The target is a SET domain-containing protein from Solirubrobacteraceae.

Target sequence: MPEGLEIKEGPYGRGVFATRAFAAGEAVEHCPTLELPGDEVVGQLGDYVFGSNENEDDVILLLGYGMLYNHSSEANCEYVQEAPRVIMFQTLRAIEPGEELFIDYGEEWWSTRNRKPD

Starting binder: SELEKYARLYDYIKEKYVATGELPSLSEALEEIYGSPDNVTPEQKEEVTRIYQAAIRQVLADVAAEQ

Predicted structure:
């Protein structure tokens, strides 16, 4: 379980919430990843995986809470490729306990996600 | 060069952070360097990601030292 985070129902449905303060630029979660062929992903899982930048036929599965952050155009967090098989989530500003953590996934993420097989 | 990209990102990040308390995203950093976050190669994205993380750390350290 990632430290300082919890999954709960908020005003926008299920989301990832801070249970402590985080400073600007602080890593909130380091998510190990698995890269798989997109055609090996079926059902609801296809709605959660990320697209691969290195192979258009592959998808990326993030462990931990990595696939559960909700989207906002006013995001307070982002993810970056920290290592070949690790995606890190970090804050863009100071976060107070109780705040929901949001990511701006952008148009590329939506397009890639929607093309994954069911 | 990598040094020139670092200097641009450092200034960009510091300006926004000092003015707003918010860091630019990686997507905004890619746009600052290449004009579009969506048309960079994987190698360009990897390079800027590394530089961006280094610049964030340095800006935060410098601002803290100025306090």
């Amino acid at each position: 379980m990632p430290e300082g985070l919890e999954i709960k129902e908020g005003p926008y449905g299920r989301g990832v919430f801070a249970t402590r303060a985080f400073a600007a630029g602080e890593a909130v979660e380091h998510c190990p990843t698995l890269e798989l062929p997109g055609d090996e992903v079926v059902g609801q899982l296809g709605d959660y995986v990320f697209g691969s930048n290195e192979n258009e036929d592959d998808v990326i599965l993030l462990l931990g809470y990595g696939m559960l952050y909700n989207h906002s155009s006013e995001a307070n967090c982002e993810y970056v490729q920290e290592a070949p098989r690790v995606i890190m989530f970090q804050t863009l500003r100071a976060i107070e306990p109780g705040e929901e953590l949001f990511i701006d996934y952008g148009e590329e993420w939506w397009s890639t996600r929607n093309r994954k097989p069911d | 060069s990598e040094l020139e990209k670092y200097a641009r990102l450092y200034d960009y990040i510091k300006e926004k952070y000092v003015a707003t308390g918010e860091l630019p995203s990686l997507s905004e950093a890619l746009e600052e360097i290449y004009g579009s976050p969506d048309n960079v190669t994987p190698e360009q994205k990897e390079e800027v990601t590394r530089i961006y993380q280094a610049a964030i750390r340095q800006v935060l350290a410098d601002v803290a030292a100025e306090q």

All structures and binding effects described here are computed predictions, not experimental measurements.

## Round 1: K45→E

Problem: The reference, meaning the best design so far, begins as the starting binder. Its K45, in helix 3, grazes target N53. What does K45→E do?

Solution: Predicted affinity decreases sharply, and no reliable binding pose emerges. So faint a contact hardly explains this, though losing the positive charge near target E54 may matter.

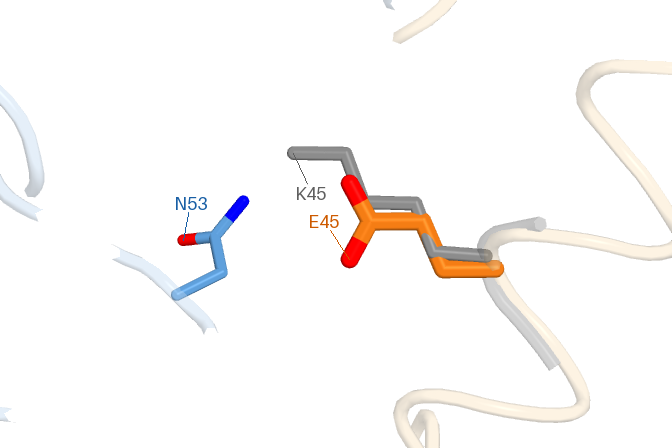
K45→E laid onto the reference pose, with the old side chain gray, the new one orange and target N53 blue. Only one of the repeated predictions is pictured each time, with dashes for its possible hydrogen bonds; the description keeps to bonds found in a majority of the models.

## Round 2: S25→G

Problem: Binder loop residue S25 rests against target L92. What follows from S25→G?

Solution: There is a large decrease in predicted affinity, and the binder's placement becomes uncertain. Glycine has no side chain to offer L92 and probably loosens the loop.

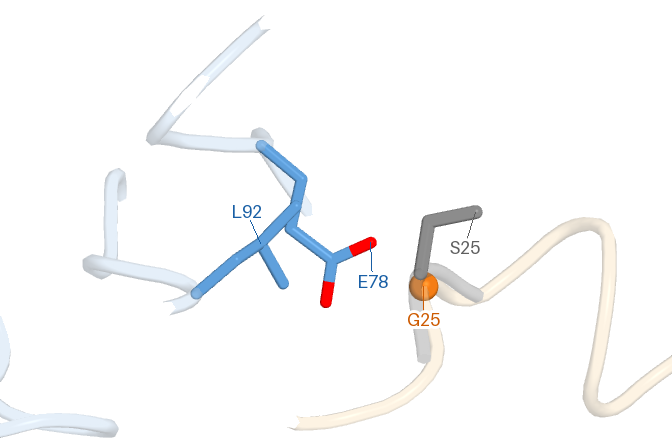
S25→G beside target E78 and L92.

## Round 3: E22→D

Problem: In the same binder loop, E22 lies against target R93. How does E22→D fare?

Solution: Predicted affinity decreases steeply, with no dependable pose. The charge is unchanged, so perhaps aspartate offers R93 too little nonpolar surface or favors another loop shape.

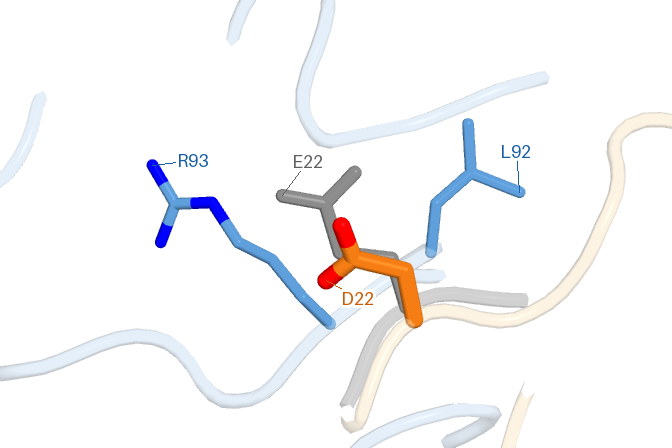
E22→D beside target L92 and R93.

## Round 4: L23→V

Problem: Binder loop residue L23 packs against target A24 and L92, and its backbone hydrogen-bonds to that of L92. What comes of L23→V?

Solution: The binder loses its defined pose, and predicted affinity decreases greatly. Valine is shorter and branches next to the backbone, so it may not reproduce leucine's fit.

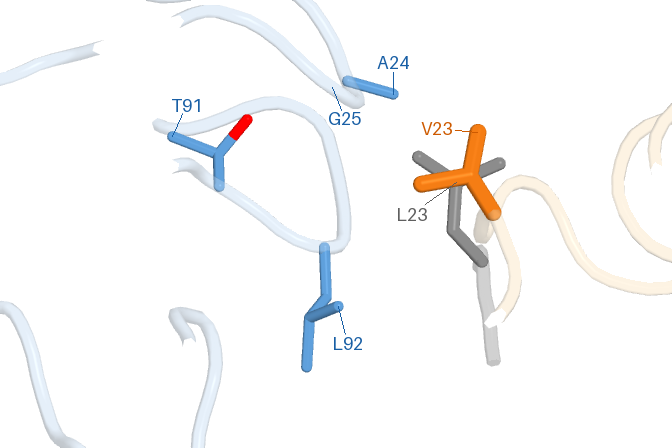
L23→V with target A24, G25, T91 and L92.

## Round 5: T49→M

Problem: T49, in binder helix 3, brushes target V80 and Q81. What is the effect of T49→M?

Solution: Predicted affinity decreases substantially, and the docking is unresolved. Methionine may be too large here, or threonine's hydroxyl may be missed.

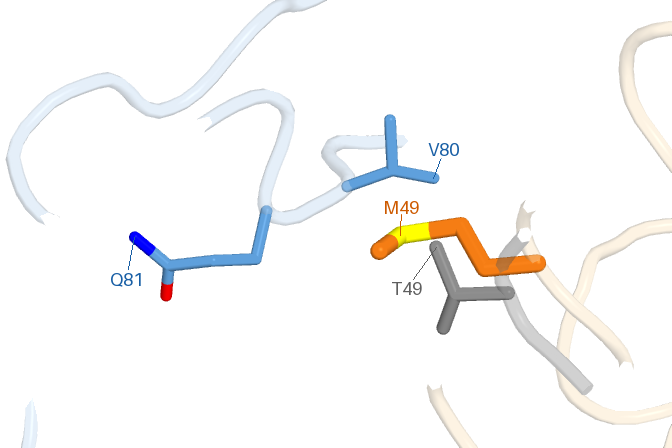
T49→M near target V80 and Q81.

## Round 6: Q53→Y

Problem: Binder Q53, in helix 3, hydrogen-bonds to target Q90. What happens with Q53→Y?

Solution: A large decrease in predicted affinity comes with no trustworthy pose. Tyrosine can form hydrogen bonds, but its rigid ring probably cannot match the geometry of glutamine's flexible amide.

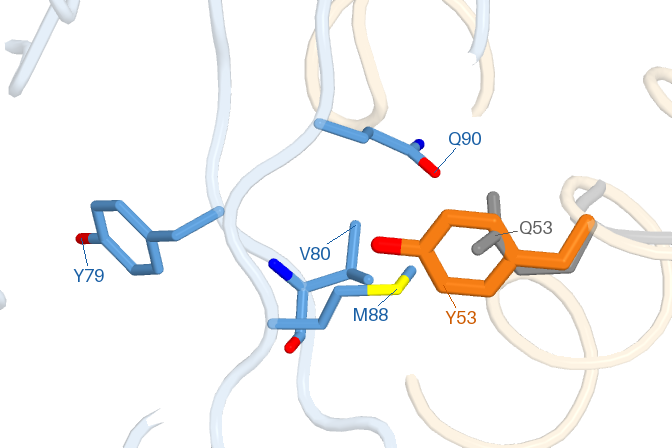
Q53→Y laid onto the reference pose, with target Y79, V80, M88 and Q90.

## Round 7: P24→F

Problem: Binder loop residue P24 lightly touches target E78 and L92. Where does P24→F lead?

Solution: Predicted affinity increases greatly, and this design becomes the reference. F24 only skims L92, so direct contact does not explain the gain. Removing proline's backbone constraint may let the neighboring loop residues settle better.

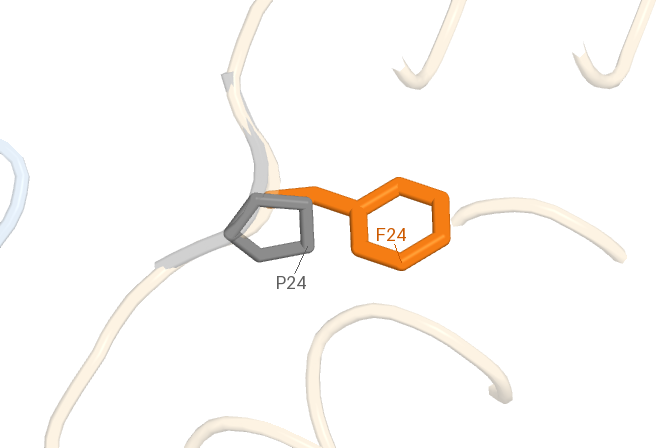
P24→F, with no target residue close enough to draw.

## Round 8: L23→F

Problem: Binder L23 still sits against target A24 and L92, sharing a backbone hydrogen bond with L92. What does L23→F bring?

Solution: Predicted affinity decreases sharply, without a credible pose. Since both a smaller and a larger hydrophobic residue do badly, the site seems to select for leucine's shape.

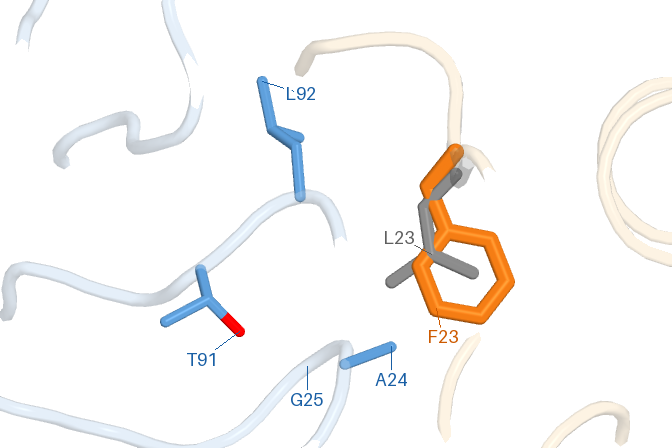
L23→F laid onto the reference pose, with target A24, G25, T91 and L92.

## Round 9: K45→Q

Problem: K45 of binder helix 3 has only marginal contact with target N53. How does K45→Q compare?

Solution: The result is a large decrease in predicted affinity. Q45 still grazes N53, and binder D38 is no longer close to the like-charged target E108. Neither explains the loss, but glutamine, like glutamate, lacks lysine's positive charge.

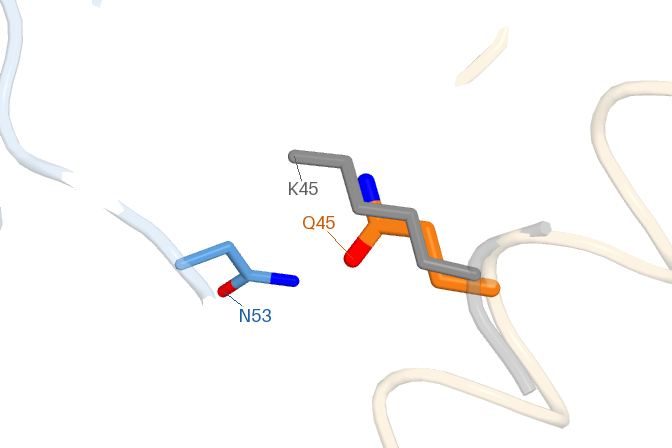
K45→Q beside target N53.

## Round 10: L60→Y

Problem: L60, in binder helix 3, skims target A24 and G25. What results from L60→Y?

Solution: Predicted affinity decreases greatly, and the binder finds no clear placement. The ring may crowd this target loop or disturb the binder's own packing.

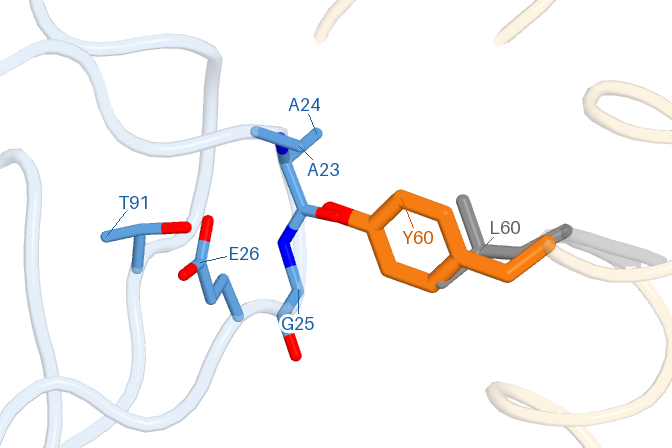
L60→Y laid onto the reference pose, with target A23, A24, G25, E26 and T91.

## Round 11: G21→L

Problem: Binder loop residue G21 makes glancing contact with target A24, L92 and R93. What does G21→L change?

Solution: The pose becomes uncertain as predicted affinity decreases steeply. Glycine permits backbone angles that are costly for leucine, and this loop may need them.

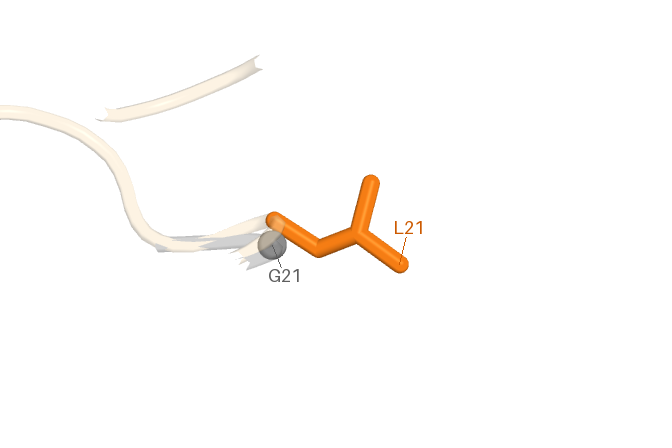
G21→L laid onto the reference pose, with no target residue close enough to draw.

## Round 12: L60→F

Problem: Binder L60 sits at the edge of contact with target A24 and G25. What about L60→F?

Solution: Predicted affinity decreases heavily, again with no reliable pose. Phenylalanine lacks tyrosine's hydroxyl, so the bulky ring they share is the likelier obstacle.

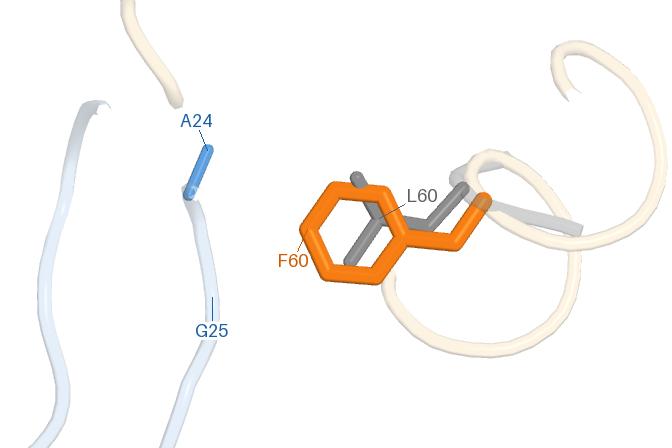
L60→F laid onto the reference pose, with target A24 and G25.

## Round 13: I56→R

Problem: I56, in binder helix 3, just reaches target Q90. How does the design respond to I56→R?

Solution: Predicted affinity increases, and the edit joins P24→F in the reference. R56 packs against target G25 and Q90, hydrogen-bonding to Q90 and to the G25 backbone. Arginine's reach and donor groups probably satisfy polar atoms that isoleucine's side chain cannot.

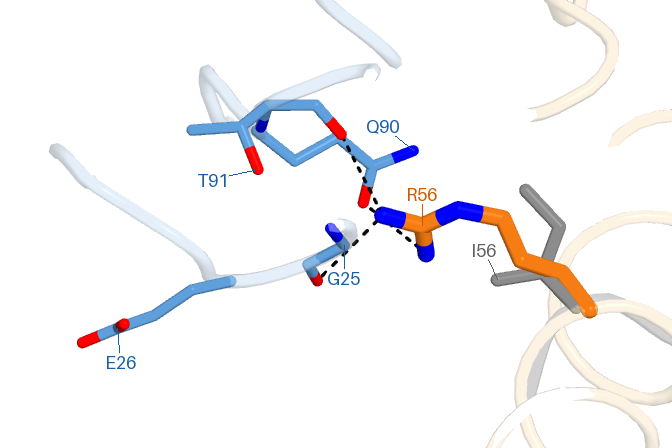
I56→R with target G25, E26, Q90 and T91.

## Round 14: K45→A

Problem: In the current reference, binder K45 packs against target N53. What follows from K45→A?

Solution: Predicted affinity decreases sharply. A45 has no stable target contact, and a new salt bridge between binder R56 and target E78 does not compensate. Together, the edits at position 45 suggest a need for lysine's reach, charge or both.

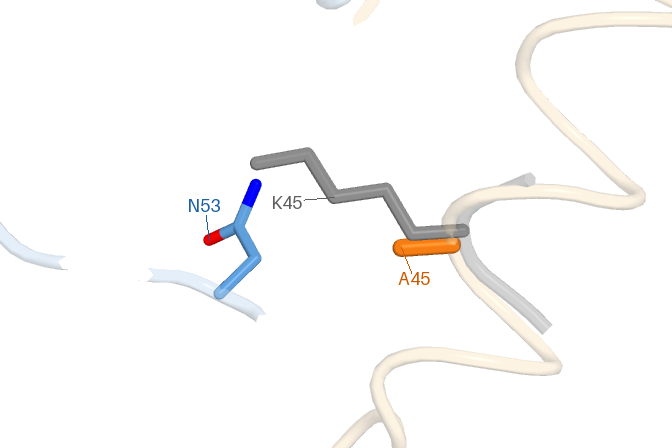
K45→A beside target N53.

## Round 15: E22→V

Problem: Binder loop residue E22 leans on target R93. What is the outcome of E22→V?

Solution: Predicted affinity is essentially unchanged, and the reference keeps E22. V22 also packs against R93, while binder D38 gains contact with target E108. Given the aspartate result, nonpolar contact seems to matter more here than negative charge.

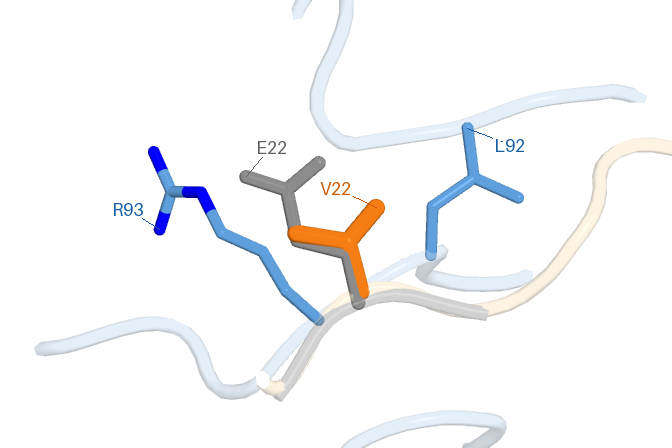
E22→V beside target L92 and R93.

## Round 16: P42→R

Problem: P42, in binder helix 3, brushes target N53 and E54. What does P42→R do?

Solution: Predicted affinity holds about steady, so the edit is not kept. R42 packs against E54 without forming a salt bridge. The contact may be too exposed to water to add much.

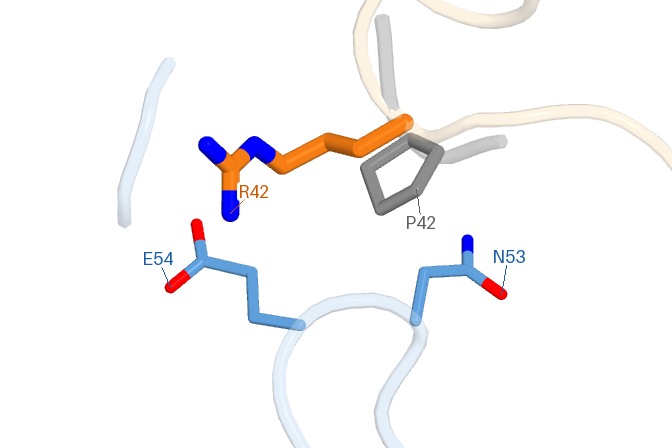
P42→R near target N53 and E54.

## Round 17: T49→I

Problem: Binder T49 lightly contacts target V80 and Q81 from helix 3. How does T49→I turn out?

Solution: Predicted affinity decreases. I49 grazes only Q81. As with methionine, a larger nonpolar side chain appears to suit this spot less well than small, polar threonine.

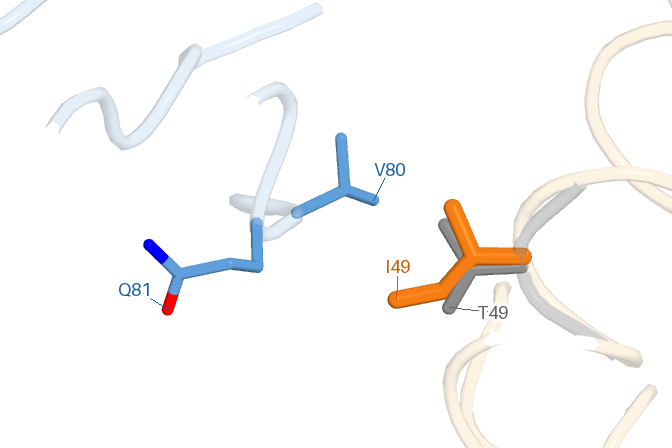
T49→I near target V80 and Q81.

## Round 18: E28→R

Problem: E28, in binder helix 2, has no lasting contact with the target. What comes of E28→R?

Solution: Predicted affinity barely moves, and the reference stands. R28 also makes no stable contact, which probably explains why the charge reversal is tolerated.

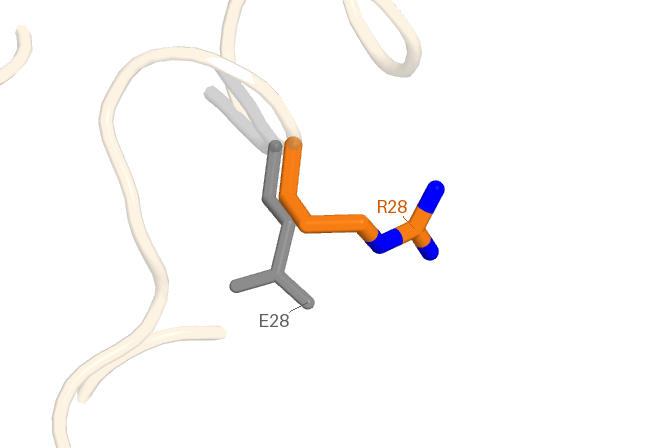
E28→R, with no target residue close enough to draw.

## Round 19: F24→V

Problem: Binder loop residue F24 skims target L92. What happens with F24→V?

Solution: Predicted affinity stays about level, and F24 is retained. V24 touches L92 just as lightly. This suggests that the earlier gain comes from removing proline rather than adding an aromatic ring.

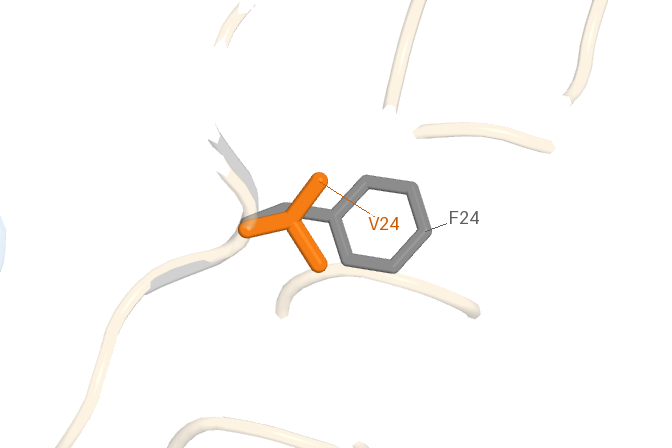
F24→V, with no target residue close enough to draw.

## What this target wants

The best design carries P24→F + I56→R. Its predicted affinity is much higher than the starting binder's, and its interface is modelled with confidence.

Final binder: SELEKYARLYDYIKEKYVATGELFSLSEALEEIYGSPDNVTPEQKEEVTRIYQAARRQVLADVAAEQ

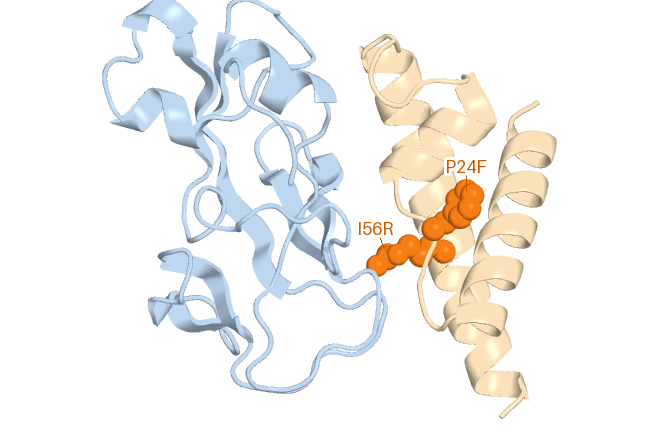
The final complex, with the target pale blue, the binder pale orange and the changed side chains as orange spheres.

The predictions favor a binder loop fitted closely to target A24, L92 and R93. It does best with glycine at 21, glutamate or valine at 22, leucine at 23, phenylalanine or valine at 24, and serine at 25. On either side, binder Y17 packs against target A24, and binder L26 packs against target V80 while making a backbone hydrogen bond to E78. Neither of these binder positions is tested by an edit.

Along helix 3, the predictions favor polar side chains: lysine at 45 against target N53, threonine at 49 near target V80 and Q81, glutamine at 53 bonding to target Q90, and arginine at 56 bonding to Q90 and the G25 backbone. Binder Y52, also untested, hydrogen-bonds to target E78. Binder positions 28 and 42 tolerate arginine without a predicted gain.

The predictions disfavor leucine at 21, aspartate at 22, valine at 23, proline at 24 and glycine at 25. They also weigh against replacing K45, placing larger nonpolar residues at 49, or putting aromatic rings at 23, 53 or 60. Even a residue that scarcely touches the target can be important to predicted binding.